The target is an ArsR/SmtB family metalloregulator transcription factor from Rhizobium.

Target sequence: MHDEMVFVEHAKLLTLLANEKRLLIASHLLGAELSVNELADKVGLSQSALSQHLARFRAARVVTTRREAQTIYYSTSDDSIRRVLETVGEIFARDARPAAKST

Starting binder sequence: PDYEAIFGISLEDFIAMYNAIVTDEIDDEAFKEYDRRIKAQAGPQVLERFLAFLESVYEASEERGEPFSEEELEALFAGFIRMIQQ

Folding the sequences together gives this model.
């Protein structure tokens, strides 16, 4: 029972990231604080579709929001997301110079 | 009231948007159409408020551990529509 609960948390993270648009969203939010409009432009989504993906990030409690006047900015410093993205990137980019992960 | 005439989308549309998050079947083309209809009928500021509301509805359902029923979603949507009419 308790060992299976660890896998529940693992599955939740992997499910969150098992989407091409959410991987792209996460990669941008790891590198910068972005408004909803900026992020929608970068990932090629409508505001409504982006909002739905962001709802899943917020429910997982892996993003930070900051309100400045009428604008909401998103970012993430979640180590689990960063490490998963780095690992997947390394698996598929074998000839690329290893990112900071080589250190 | 006629939610579509007031807000641009129906109760059925709202339920579909919520369920798309729950099932992870987010369709960007369908959601572009919802954006267009809400902006046209209620304006871009109301669309932003609605999207924040929809996000909070999903978050609340996740916090309690199960999706909202259609009856609960109807009550939530009706409450939101009433609030923006004030």
């Amino acid at each position: 029972m308790h060992d299976e609960m660890v896998f529940v948390e693992h599955a939740k993270l992997l499910t969150l990231l098992a989407n091409e648009k959410r991987l792209l969203i996460a990669s941008h939010l790891l590198g910068a604080e972005l408004s909803v409009n900026e992020l929608a432009d970068k990932v090629g989504l409508s505001q409504s579709a982006l909002s739905q993906h962001l709802a899943r990030f917020r429910a997982a409690r892996v993003v930070t929001t900051r309100r400045e006047a009428q604008t909401i900015y998103y970012s993430t410093s979640d180590d689990s997301i960063r490490r998963v993205l780095e690992t997947v990137g390394e698996i598929f980019a074998r000839d690329a110079r290893p990112a900071a992960k080589s250190t | 009231p006629d939610y579509e005439a007031i807000f641009g989308i129906s109760l059925e549309d709202f339920i579909a948007m919520y369920n798309a998050i729950v099932t992870d079947e987010i369709d960007d083309e369908a959601f572009k159409e919802y954006d267009r209809r809400i902006k046209a009928q209620a304006g871009p500021q109301v669309l932003e408020r609605f999207l924040a509301f929809l996000e909070s509805v999903y978050e609340a359902s996740e916090e309690r551990g199960e999706p909202f029923s259609e009856e609960e979603l109807e009550a939530l949507f009706a409450g939101f529509i009433r609030m923006i009419q004030q």

All structures and outcomes here were predicted by computer, and none was measured in an experiment.

## Round 1: M17→A + E48→Q

In the starting binder, the first incumbent, M17 on helix 2 grazed target S48 and Q52, while E48 on helix 4 brushed target Q47 and Q70. Editing both left predicted binding about the same, so the incumbent stayed. Alanine made no lasting contact and glutamine still brushed Q47, suggesting that neither original side chain contributed much.

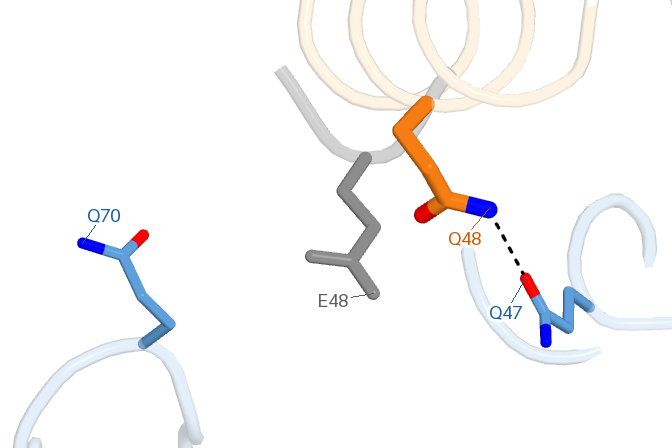
Binder edit E48→Q, with the old side chain gray, the new one orange, and target Q47 and Q70 blue. Dashes in these pictures mark polar contacts in a single prediction; only those that persist from model to model count as bonds in the text.

## Round 2: I26→Q + D35→T

Binder loop residue I26 rested against target A49, Q52 and H53. On helix 3, D35 hydrogen-bonded to the target's S48 side chain and the backbone of Q47 and S48. The variant was a poorer predicted binder and was dropped. It could not be placed reliably on the target. Aspartate suits the exposed backbone NH groups at the start of a helix, so its removal may have mattered, though either edit could be responsible.

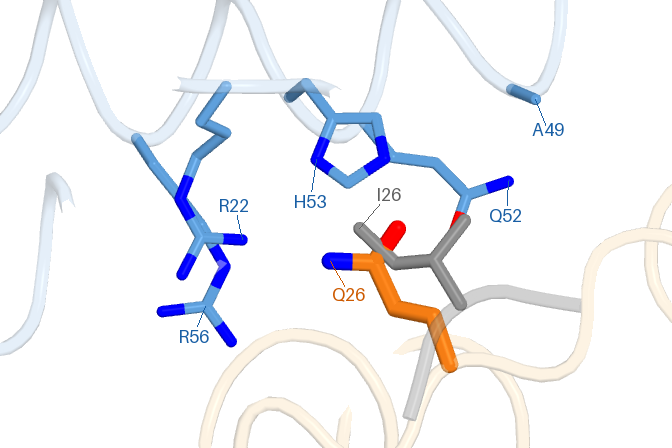
Binder edit I26→Q with target R22, A49, Q52, H53 and R56.

## Round 3: K32→E

K32, on binder helix 3, lay against target S46. Reversing its charge made no real difference to predicted binding, and lysine was retained. Glutamate touched the same serine, so that contact probably depended little on charge.

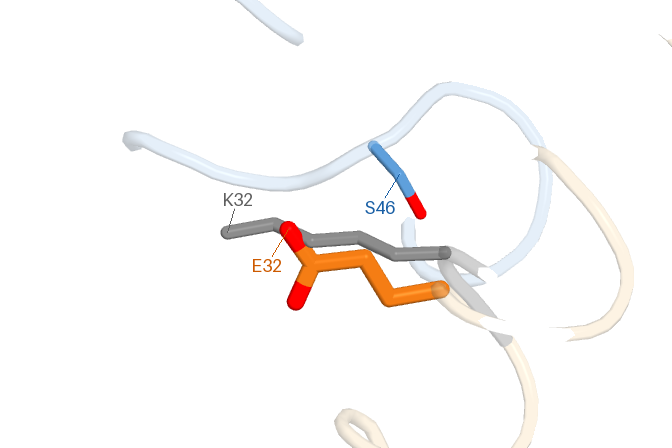
Binder edit K32→E beside target S46.

## Round 4: F31→I + D35→L

On binder helix 3, F31 covered target S48, A49 and Q52, one turn from D35 and its bonds to target Q47 and S48. A large predicted loss ruled this pair out. No dependable pose emerged. Leucine's side chain cannot replace the aspartate's hydrogen bonds, a plausible cause that could not be separated from the edit at 31.

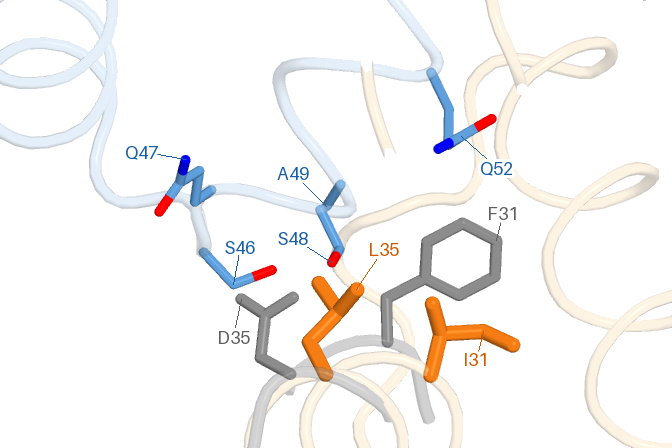
F31→I + D35→L laid onto the incumbent's pose, with target S46 to A49 and Q52.

## Round 5: L51→Q + L54→D

Two leucines on binder helix 4 were edited: L51 touched target Q47, S48 and S51, and L54 touched target Q52. The variant was predicted to bind much more weakly and was discarded. Its placement was uncertain, but polar replacements may have spoiled the leucines' packing, and aspartate tends to destabilize the middle of a helix.

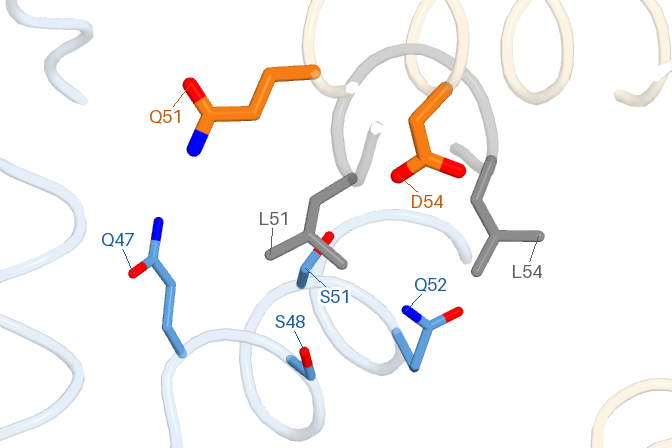
L51→Q + L54→D laid onto the incumbent's pose, with target Q47, S48, S51 and Q52.

## Round 6: L51→K + E55→D

Binder L51 was edited again, now with its helix neighbor E55, which hydrogen-bonded to target S51, touched A55 and formed a salt bridge with R58. This was a far poorer predicted binder, and the incumbent stood. With no trustworthy pose, the reasons are tentative: aspartate keeps the charge but shortens the reach, and lysine puts a charge where leucine had packed.

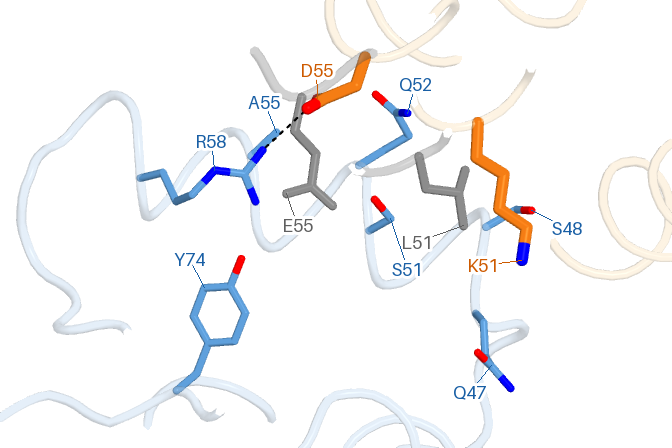
Binder edits L51→K + E55→D with target residues including S48, S51, R58 and Y74.

## Round 7: I26→V + D28→E

Binder I26 contacted target A49, Q52 and H53. Nearby on helix 3, D28 touched target L45 and A49 and hydrogen-bonded to S46. The pair brought a predicted gain and became the incumbent. Valine kept A49 and Q52, glutamate kept only L45, and binder L54 lost contact with target Q52. These thinner contacts do not explain the gain, although glutamate's greater preference for helices may have helped.

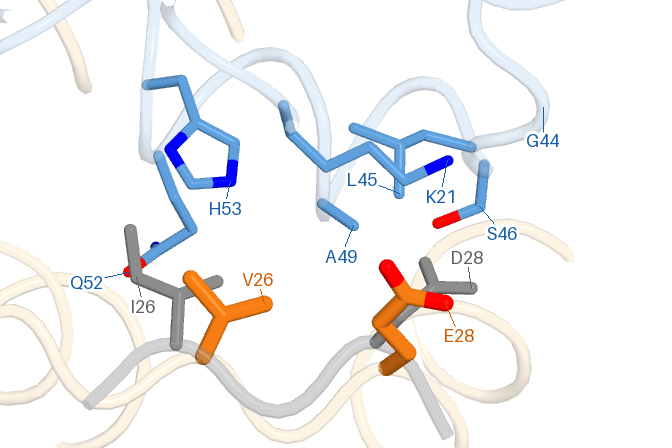
Binder edits I26→V + D28→E with target residues including L45, S46, A49 and Q52.

## Round 8: A20→H + I21→Y

On binder helix 2, A20 skimmed target Q52, while I21 leaned on Q52 and A55 and made backbone hydrogen bonds with Q52 and R56. The predicted loss was large, and neither edit was kept. Histidine made only glancing contacts. Tyrosine reached target S51, but binder L51, E55 and Y58 each lost a contact, suggesting that the added bulk crowded helix 4.

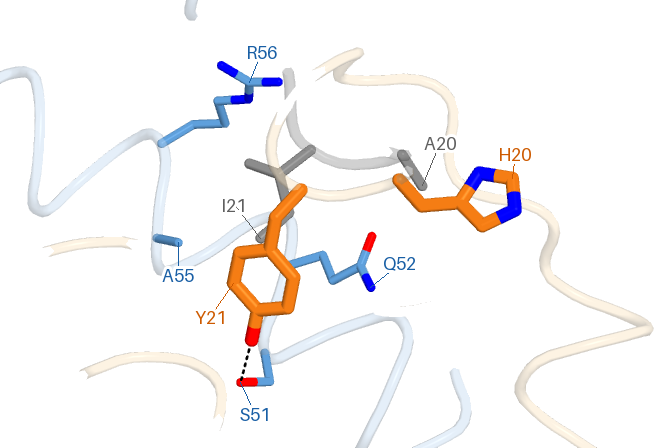
Binder edits A20→H + I21→Y with target S51, Q52, A55 and R56.

## Round 9: Y34→T + L51→N

Y34, on binder helix 3, had no persistent target contact, whereas L51 sat against target Q47, S48 and S51. Predicted to bind far more weakly, the variant was set aside. Threonine stayed out of contact, and asparagine hydrogen-bonded to S48 but gave up Q47 and S51. The new bond probably could not replace leucine's broader packing, though removing Y34 may also have disturbed the binder's fold.

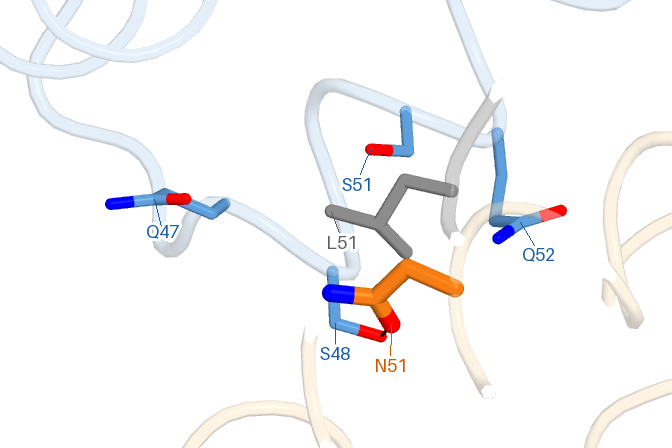
Binder edit L51→N with target Q47, S48, S51 and Q52.

## Round 10: K39→Y

K39, on binder helix 3, made no steady contact with the target. Tyrosine there gave a much poorer predicted binder, so lysine stayed. The new ring found no steady partner either, while binder I21 lost target A55 and binder F31 lost target Q52. Contacts at 39 do not explain the result, which may have been indirect.

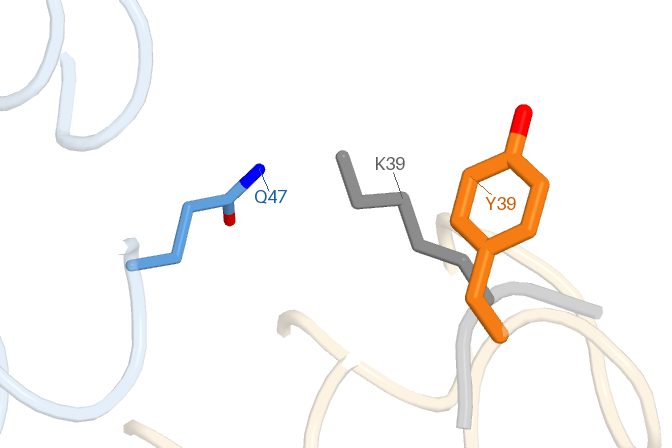
Binder edit K39→Y with target Q47.

## Round 11: I21→L + F31→V

Binder I21 and F31 both met target Q52, with I21 also touching A55, and F31 touching S48 and A49. The edits caused a large predicted loss and were dropped. Leucine no longer touched A55, and valine fell short of Q52. Looser packing around that glutamine is a likely reason, with each edit's share unknown.

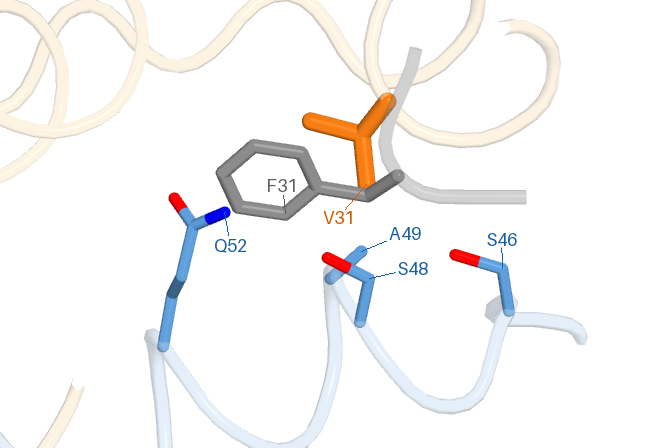
Binder edit F31→V with target S46, S48, A49 and Q52.

## Round 12: D35→I + E63→W

Binder D35 now touched target S46 and S48 and bonded to the backbone of Q47. On helix 4, E63 only grazed target R61. The variant was predicted to bind much more weakly, leaving the incumbent in place. Like the earlier variants lacking D35, it had no reliable pose. That pattern points to the aspartate, although it was never edited alone.

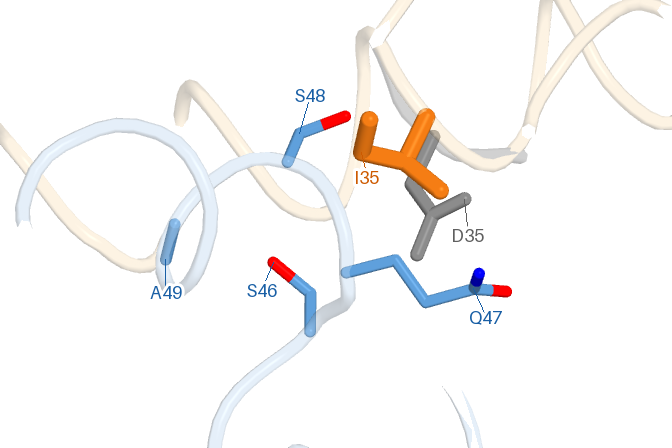
D35→I laid onto the incumbent's pose, with target S46 to A49.

## Round 13: L47→H + A52→F

On binder helix 4, L47 lightly touched target Q47 and S48, and A52 had no stable contact. A large predicted gain made this pair the new incumbent. Histidine hydrogen-bonded to target Q47. Phenylalanine settled against target R58, T65 and I72, and its backbone bonded to R58. Further hydrogen bonds joined binder E28, K39 and E48 to target S46, Q47 and the I72 backbone, respectively. The ring plausibly extended the interface onto the target's strands while histidine supplied a polar partner, but neither was tested separately.

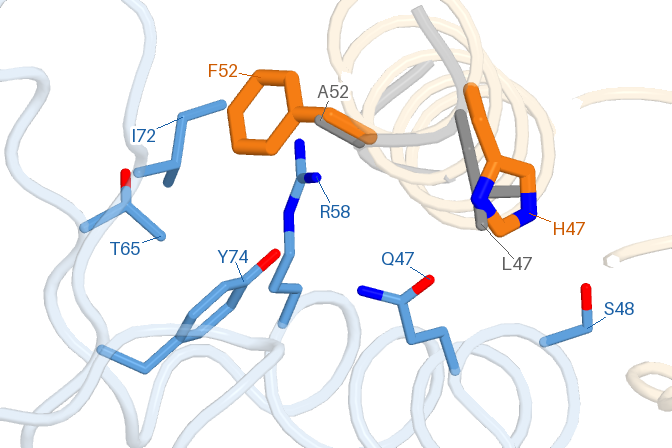
Binder edits L47→H + A52→F with target residues including Q47, R58, T65 and I72.

## Round 14: I21→T + E62→M

Binder I21 lay against target Q52 and A55, and E62, on helix 4, against target A59. Predicted binding was essentially unchanged, so the edits were not adopted. Threonine lost A55 but hydrogen-bonded to Q52, and methionine still touched A59. Threonine branches near the backbone as isoleucine does, which may suit this position better than the shape of leucine or tyrosine.

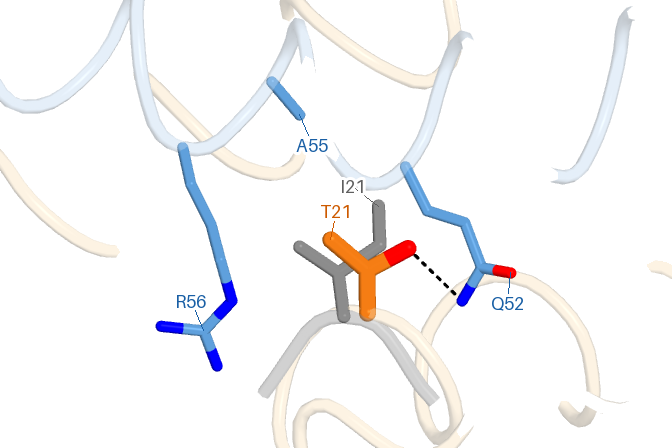
Binder edit I21→T with target Q52, A55 and R56.

## Round 15: Y58→M

Y58, on binder helix 4, spanned target A55, R56 and A59. This single edit produced a far poorer predicted binder and was rejected. Methionine reached only A55, and contacts elsewhere slipped, including binder E28's bond to target S46. A broad, rigid ring apparently covered this stretch of target helix better than a flexible chain could.

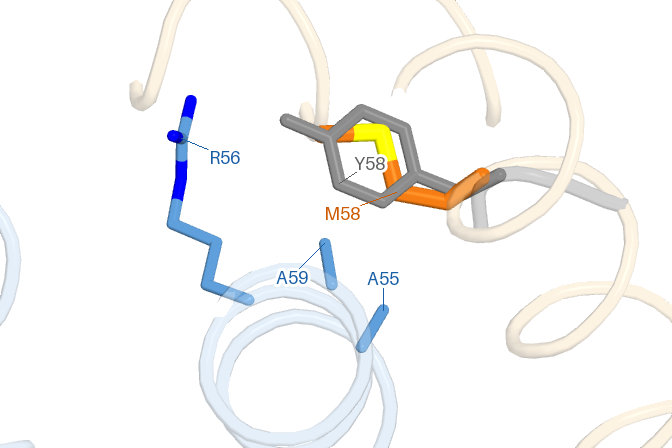
Binder edit Y58→M with target A55, R56 and A59.

## Round 16: F31→N

Binder F31 still covered target S48, A49 and Q52. With asparagine there, the design was predicted to bind more tightly and became the incumbent. N31 kept S48 and A49 and hydrogen-bonded to Q52, while binder V26 shifted from target Q52 to H53. An amide probably suits this largely polar patch because it can both pack and hydrogen-bond.

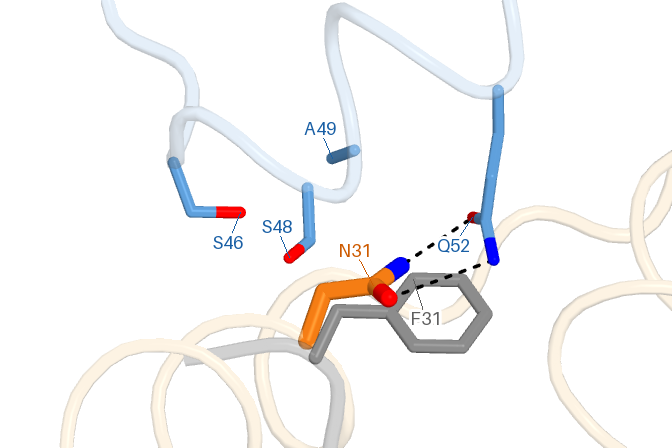
Binder edit F31→N with target S46, S48, A49 and Q52.

## Round 17: N31→L + E55→L

Binder N31 hydrogen-bonded to target Q52, while E55 bonded to target S51 and Y74 and paired with the charge of R58. The result was a large predicted loss, and the incumbent held. Both leucines touched the target, but those polar bonds vanished, and binder F52 lost target R58. Nonpolar packing seemed unable to substitute at one or both positions.

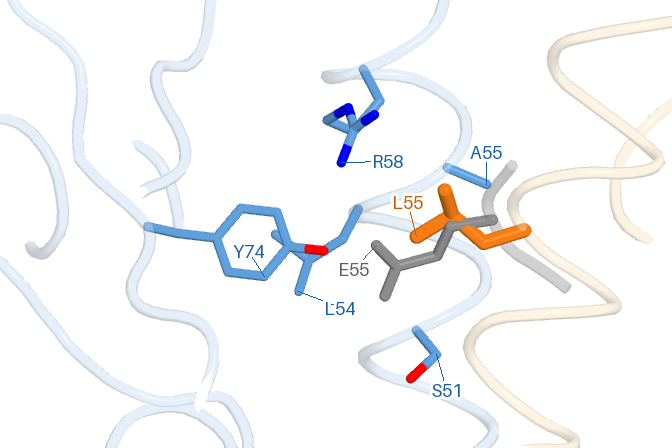
Binder edit E55→L with target S51, L54, A55, R58 and Y74.

## What the predictions favor

The best design carried I26→V + D28→E + F31→N + L47→H + A52→F. It was a far better predicted binder than the start, with a confidently modelled interface.

Final binder sequence: PDYEAIFGISLEDFIAMYNAIVTDEVDEEANKEYDRRIKAQAGPQVHERFLFFLESVYEASEERGEPFSEEELEALFAGFIRMIQQ

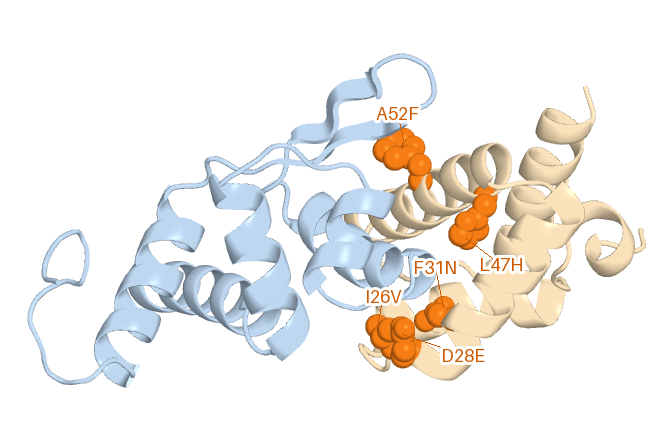
The final complex, with the target pale blue, the binder pale orange, and side chains that differ from the start as orange spheres.

The predictions favor polar partners for the target helix that begins at Q47: binder D35 for its exposed backbone, H47 for Q47, N31 for Q52, and E55 for S51, R58 and nearby Y74. Binder D24 and E59 also pair with target arginines, though neither was edited. For packing, they favor leucine at binder position 51, aromatic rings at 52 and 58, and a side chain branched near the backbone at 21. Single edits support N31, Y58 and K39, while the other preferences rest on paired edits. Binder positions 17, 32, 48 and 62 tolerated the replacements tried.

The predictions argue against added bulk at binder positions 20 and 21, tyrosine at 39, polar residues at 51, giving up the ring at 58, and replacing the acids at 35 and 55, even with a shorter acid at 55.